# Side-chain changes in a nanobody designed against a Campylobacter copper-binding protein

The target is a Campylobacter copper-binding protein of the DUF461 family, possibly represented here by a single domain. The site lies on its strands and neighbouring loops, where exposed methionines and a phenylalanine sit among charged residues. The binder is a 112-residue nanobody, numbered sequentially rather than by an antibody scheme.

Target sequence: MKKLFVFFIFLTYCFSGEIEISNVFAKQTMDHKNGAVFMDITNNLEADVKIIGASSSAYEAVELHTHKIMDNMMAMVKINDIDIPKDSTIKLMPKGLHFMLFGAKKEINNNKGIDLTINFNTGKSVTIKNILLFDAKKKLFLEK

Starting nanobody: EVQLVESGGGLVQAGGSLRLSCVASGILLEFAIIAWYRQPPGNERDWVATIAGRFLQYADSVKGRFTVSRDNAKNTLYLQMNSLEPEDTATYYCWDEFFEIWGQGTLVTVSS

Modelled complex:
């Protein structure tokens, strides 16, 4: 009972779901045309799953990306999927795995944020709504 | 370490053309989100154009006159500026969105 209550306190979105998403954080580029989304994903299913794609109604495309070092140069490369082993948590973070948001269809309303739909190889999807986007250099412009 | 170096600025008559270059080191431009900004004298930096994967985005003030392109073999970003106007006078900067790095800038002066 007490352990079960503690687990529910740490759940964010998917407190009754089999895929749990938490610690969602997003940034947009200074021109407001592109962005990135980061999160933790916990697989409570009995089987390994893969993220095979994602989409947002606010952007022309969403891609899965990772960091690589190629000949001592940094590269942010598109990948086709992200493995999420059973009973594991995968962290999507700025210098690692993440979602890239390309081509904002119109100026983003930061009061509402954006949606993100994540597609799994199981044929199921998870939609996160109202993701707020932070500006990279907002503080500099506040000091005018 | 990531570094961006702009070049190609200079003095040009109105109606003329210039091509700016931005050479990168420490990052592969093919896989980056890189933008051009410009700072007119006495003003703030204004967004000009961005290349992000296959997506090209332009400020309304430069659409149809400016073109962004990339040479991956030279790790170089270009800004082709045509039909230049005196209002295009500014210091032009490269900006890398991921490392949040500016180049040193290159001055473009468009005379009437």
């Amino acid at each position: 009972m007490k352990k079960l209550f503690v687990f529910f306190i740490f759940l964010t979105y998917c407190f009754s779901g089999e895929i749990e998403i938490s610690n969602v954080f997003a940034k947009q580029t200074m021109d407001h045309k592109n962005g990135a989304v980061f999160m933790d994903i916990t697989n409570n299913l009995e089987a390994d799953v893969k993220i095979i794609g994602a989409s947002s109604s606010a952007y022309e495309a969403v891609e899965l990306h990772t960091h690589k070092i190629m000949d001592n140069m940094m590269a942010m490369v598109k990948i086709n999927d992200i493995d999420i082993p059973k009973d594991s948590t995968i962290k999507l973070m700025p210098k690692g795995l993440h979602f890239m948001l390309f081509g904002a269809k119109k100026e983003i309303n930061n009061n509402k944020g954006i949606d993100l739909t994540i597609n799994f190889n199981t044929g199921k999807s998870v939609t996160i709504k109202n993701i707020l986007l932070f500006d990279a250099k907002k503080k500099l412009f506040l000091e005018k | 370490e990531v570094q961006l170096v702009e070049s190609g600025g200079g003095l040009v008559q109105a109606g003329g053309s210039l091509r700016l270059s931005c050479v990168a080191s420490g990052i592969l431009l093919e896989f980056a989100i890189i933008a051009w900004y410009r700072q007119p004298p006495g003003n703030e930096r204004d967004w000009v154009a961005t290349i992000a994967g296959r997506f090209l985005q332009y400020a309304d003030s430069v659409k149809g006159r400016f073109t962004v392109s990339r040479d991956n073999a030279k790790n170089t970003l270009y800004l082709q500026m045509n039909s230049l106007e005196p209002e295009d006078t500014a210091t032009y900067y490269c900006w890398d969105e991921f490392f949040e790095i500016w180049g040193q800038g290159t001055l473009v002066t468009v005379s009437s």

All structures and outcomes come from comparing computer-predicted complexes, and none is measured. Each variant is built on, and compared with, the best design so far, called the incumbent. Residues belong to the nanobody unless identified as the target's.

## T50S and F98L

In CDR2, T50 hydrogen-bonds to target D31, while F98 in CDR3 rests against target H67 and M76. Changing them to serine and leucine leaves the ranking about level, and the incumbent stays. Serine's hydroxyl keeps the bond and leucine touches only H67, suggesting that the ring's contact with M76 is dispensable.

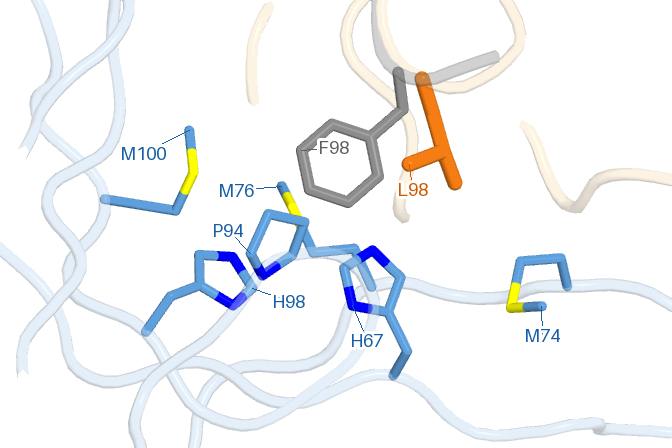
F98L near target H67, M74 and M76, with the old side chain gray, the new one orange and target residues blue. In every panel, a dashed line is a polar contact in that particular model; the description keeps to bonds found in a majority of the models.

## F55Y and E97K

F55 in CDR2 lies against target E60, A61 and F102. E97 in CDR3 touches target T29 and hydrogen-bonds to the backbone of target M30, close to the like charge of target D31. With tyrosine and lysine in their places, the variant is far less likely to bind, by the model. No reliable complex emerges, so either the added hydroxyl or the charge reversal could be responsible.

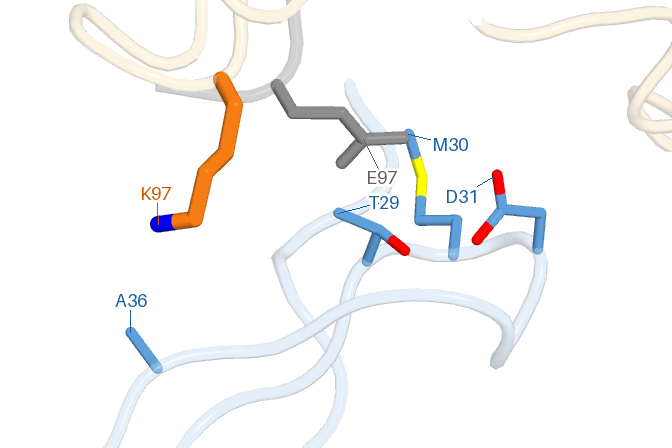
E97K beside target T29, M30 and D31.

## G53R and F55E

This variant gives arginine to G53, a CDR2 residue that grazes target F102, and replaces the neighbouring F55 ring with glutamate. It ranks worse. R53 forms a salt bridge with target E63 and leans on F102, but E55 finds no stable partner, and framework Y37 and W47 lose their hydrogen bonds to target D31. The gains may not repay putting an acid where a ring covered a partly acidic surface.

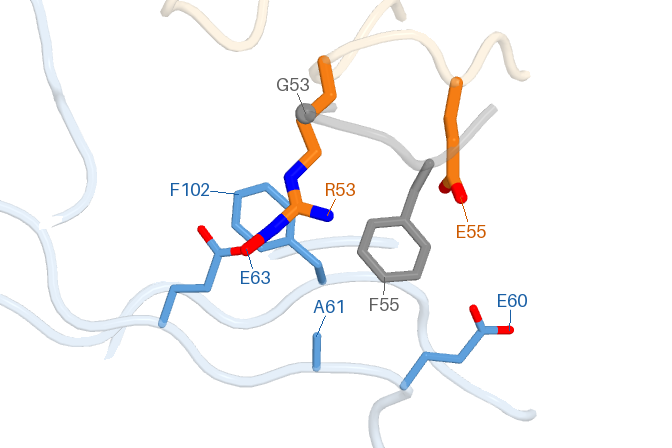
G53R and F55E near target E60, A61, E63 and F102.

## T50I and F55Y

Isoleucine replaces T50, a partner of target D31, while tyrosine again replaces the F55 ring over target F102. The pair is predicted to diminish binding sharply, and the model cannot place the nanobody with confidence. Isoleucine lacks the hydroxyl that serine preserved, a plausible cause, although F55Y is also suspect, having now appeared in two such variants.

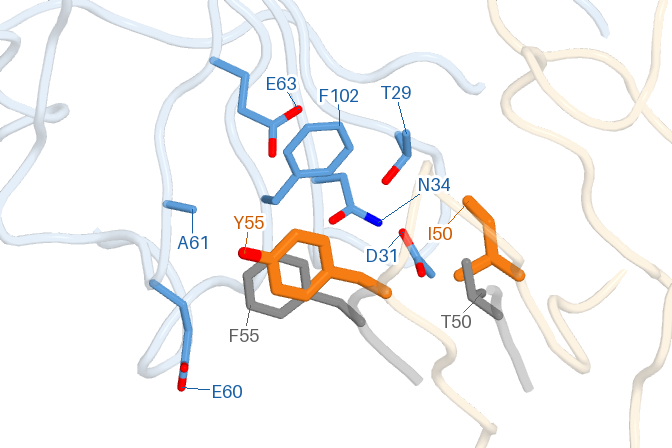
T50I and F55Y with target D31, E60, A61 and F102.

## E100D

E100 in CDR3 forms a salt bridge with target K27, and aspartate shortens it by one methylene. This variant underperforms badly in silico, yielding no trustworthy binding geometry. Because the charge is unchanged, the likely problem is reach.

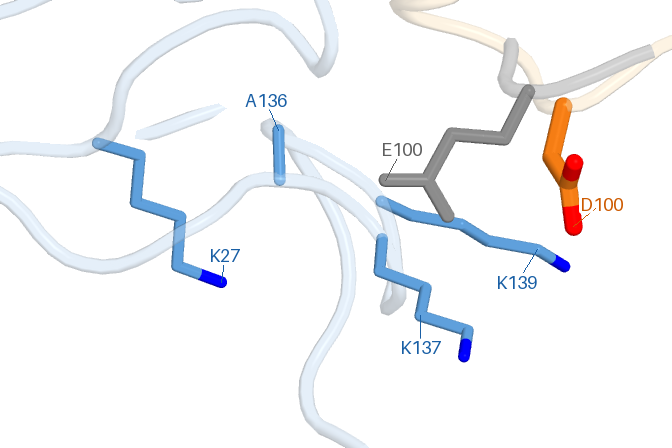
E100D near target K27, K137 and K139.

## G26S and A52N

The backbone of G26 in CDR1 hydrogen-bonds to that of target M74, and A52 in CDR2 sits against target F102. With serine and asparagine there, the variant ranks far worse and its placement is uncertain. Serine may restrict the loop, or asparagine may crowd the target's ring, but the effects cannot be separated.

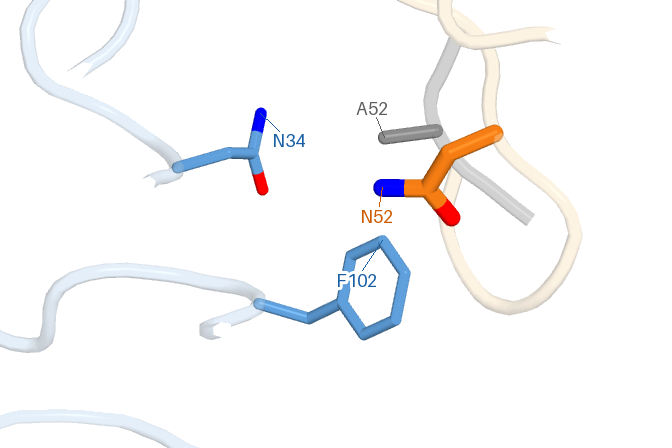
A52N beside target N34 and F102.

## I33V

Valine trims one carbon from I33, which reaches from CDR1 to target T29 and M100. Predicted binding is essentially unchanged, and the incumbent stands. V33 only brushes the target, but F98 now meets M100, perhaps compensating.

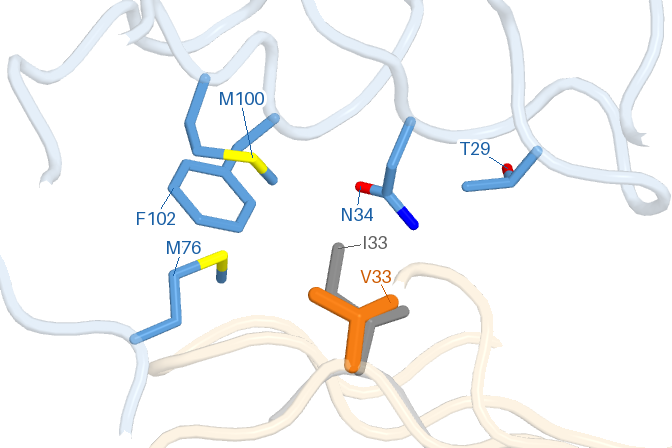
I33V among target T29, N34, M76, M100 and F102.

## A52G and R54K

Glycine removes the A52 methyl that touches target F102, and lysine replaces R54, the CDR2 salt-bridge partner of target E63. By the model, the variant is less likely to bind. G52 scarcely meets F102, and K54 makes no lasting contact. Lysine may lack arginine's reach and broad charged head, though the missing methyl could matter too.

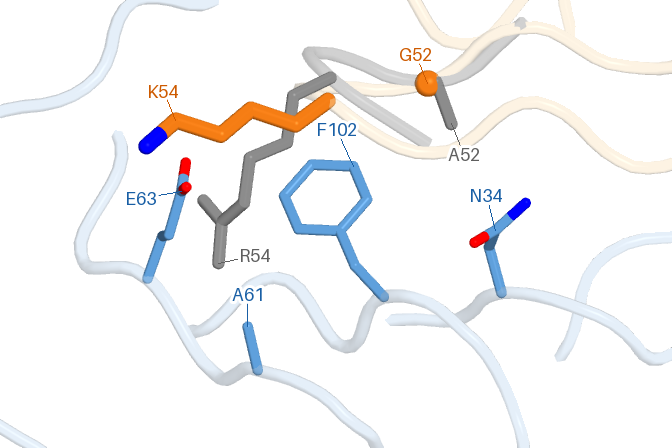
A52G and R54K near target E63 and F102.

## E97V

Valine removes both the E97 hydrogen bond to the target M30 backbone and the negative charge near target D31. The variant underperforms in silico. V97 still touches target T29 and new packing appears elsewhere, but F98 leaves target H67. The hydrogen bond seems worth more than relief from any repulsion.

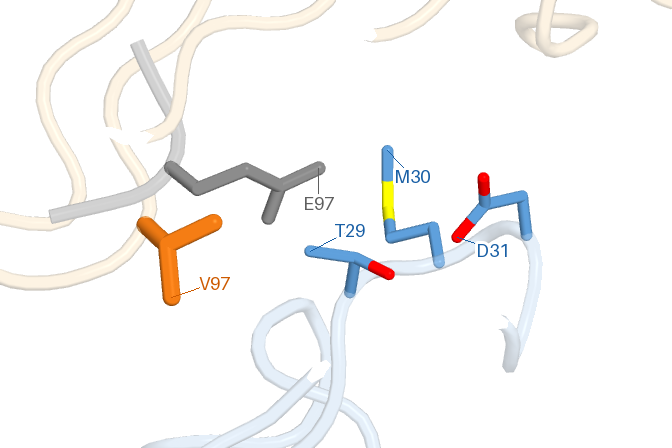
E97V beside target T29, M30 and D31.

## F98T and F99S

Two CDR3 rings become small polar residues: F98, against target H67 and M76, and F99, against target M74. The pair is predicted to boost binding, and this variant becomes the incumbent. T98 contacts H67 and M74, S99 hardly touches the target, and E97 no longer sits close to target D31. Less bulk may let the loop settle more comfortably, though neither change can be credited alone.

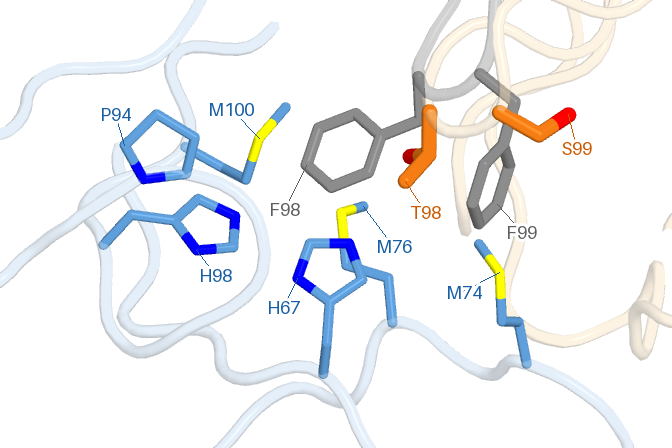
F98T and F99S near target H67, M74 and M76.

## T98D and S99G

Aspartate replaces T98, which lies on target H67 and M74, and glycine replaces S99, which just brushes M74. The variant ranks about equally, so T98 and S99 remain. D98 hydrogen-bonds to H67 and gains a backbone hydrogen bond with target K95, while framework R45 loses contact with target F141. Gains and losses may cancel.

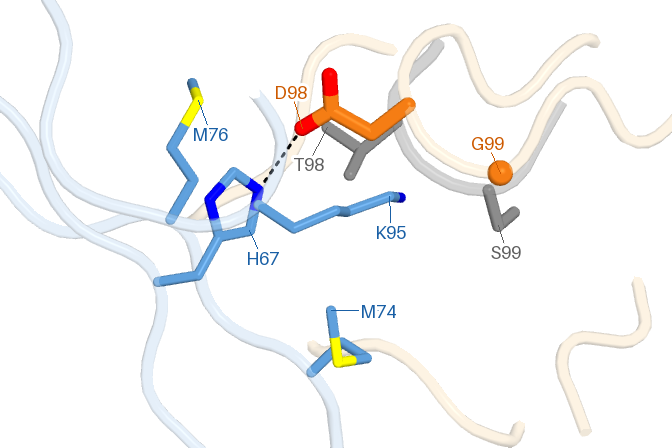
T98D and S99G near target H67, M74 and K95.

## F55D

In the incumbent, F55 covers target A61 and F102, and here it becomes aspartate. Predicted binding falls steeply. D55 holds no consistent contact, and Q57 loses its hydrogen bond to target N34. A short acid probably cannot replace the ring's nonpolar packing, and nearby target E60 and E63 may repel it.

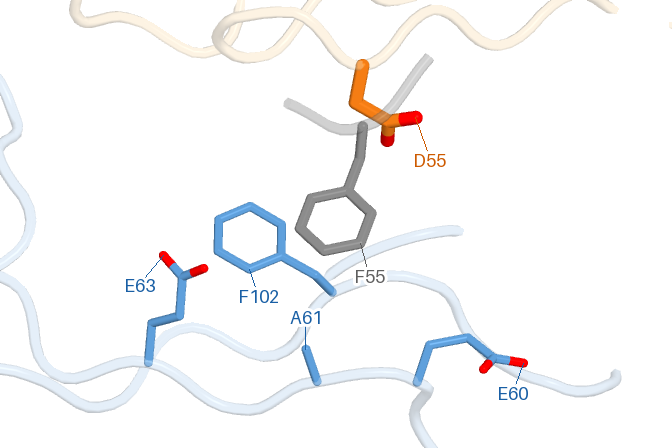
F55D near target E60, A61, E63 and F102.

## L28I and G53S

L28 in CDR1 nestles against target M70 and M73 and pairs its backbone with target M74, while G53 has no persistent contact. With isoleucine and serine there, the variant outperforms the incumbent in silico and replaces it. I28 keeps both side-chain contacts but not the backbone bond, and F31 and I33 lose touch with target M76. S53 now rests on target F102, which may help, but the mixed contacts offer no clear explanation.

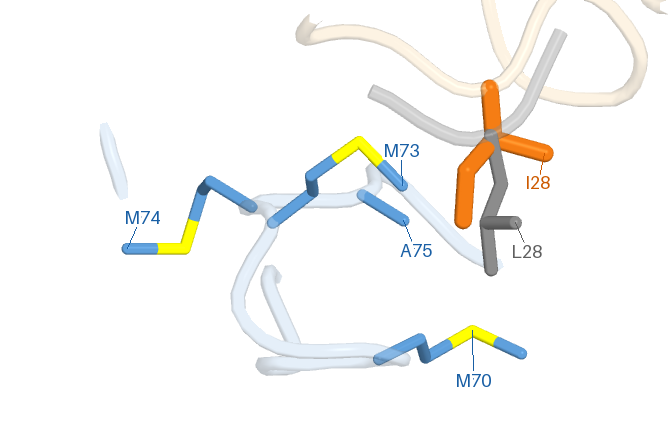
L28I among target M70, M73, M74 and A75.

## F31G

Glycine removes the ring of F31, which lies in CDR1 against target M70, A75 and V77. The variant ranks better and becomes the incumbent. G31 makes only a glancing contact with target M76, but G26 and I28 both regain backbone hydrogen bonds to target M74, and I28 reaches A75. Less bulk or more flexibility probably lets the loop align with this strand.

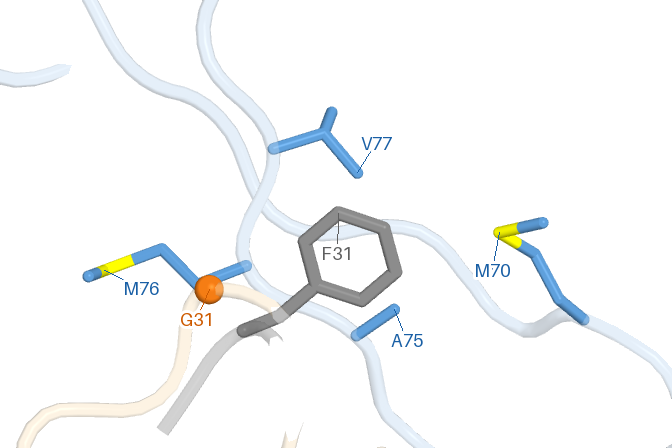
F31G near target M70, A75, M76 and V77.

## G31F and S99N

Phenylalanine returns in place of G31, which skims target M76, and asparagine replaces S99, which has no regular partner. The pair is predicted to diminish binding, so the incumbent stays. F31 contacts target M70, A75 and M76 and bonds to the M76 backbone, while N99 only grazes target M74. The result agrees with a preference for glycine at 31, though asparagine may contribute.

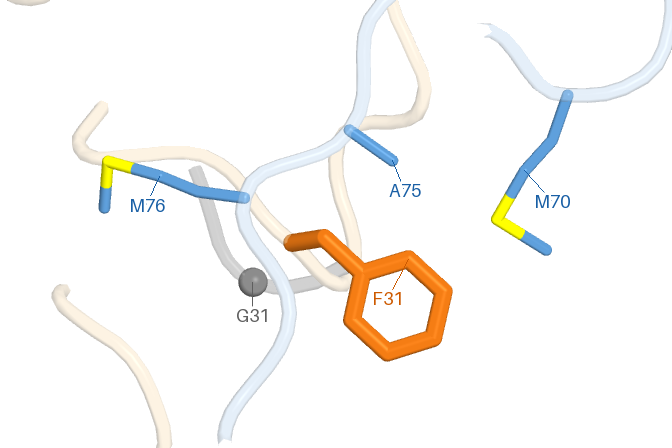
G31F beside target M70, A75 and M76.

## The design carrying L28I, F31G, G53S, F98T and F99S

The best design combines these five changes. It ranks far better than the start, and its interface is predicted with confidence.

Final nanobody: EVQLVESGGGLVQAGGSLRLSCVASGIILEGAIIAWYRQPPGNERDWVATIASRFLQYADSVKGRFTVSRDNAKNTLYLQMNSLEPEDTATYYCWDETSEIWGQGTLVTVSS

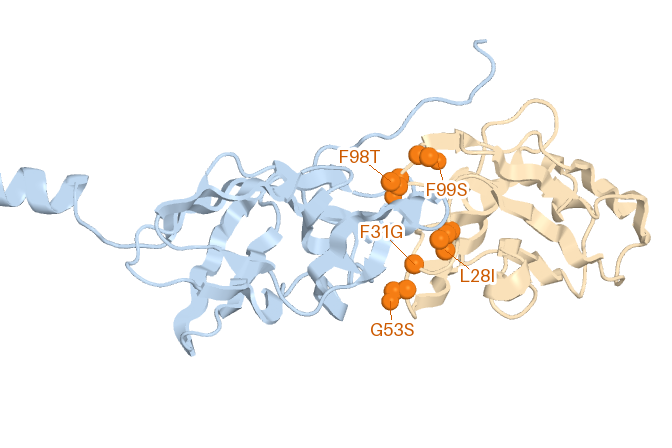
The final complex, with the target pale blue, the nanobody pale orange and side chains that differ from the start as orange spheres.

## What the target asks of a binder

The predictions favor precisely placed polar groups. The clearest are glutamate at 100, long enough to reach target K27, and glutamate at 97, bonded to the target M30 backbone. Paired changes also suggest keeping arginine at 54 for target E63 and a hydroxyl at 50 for target D31. The framework, never varied here, supports this region: Y37 and W47 bond to D31, while Y37 and W102 join W95 of CDR3 around M30.

Around target F102, the model favors phenylalanine at 55, alongside small residues at 52 and 53 and an aliphatic one at 33. Along the target's methionine-rich strand, it favors CDR1 backbone pairing with M74, a branched nonpolar residue at 28 and glycine at 31. Positions 98 and 99 do well with small side chains.

The changes to avoid, on these predictions, are an acid at 55, a shorter acid at 100 and loss of the hydrogen bond at 97. Tyrosine at 55 is doubtful, though never tested alone. Rings at 31 and at the 98–99 pair make contacts, yet the designs rank better without them.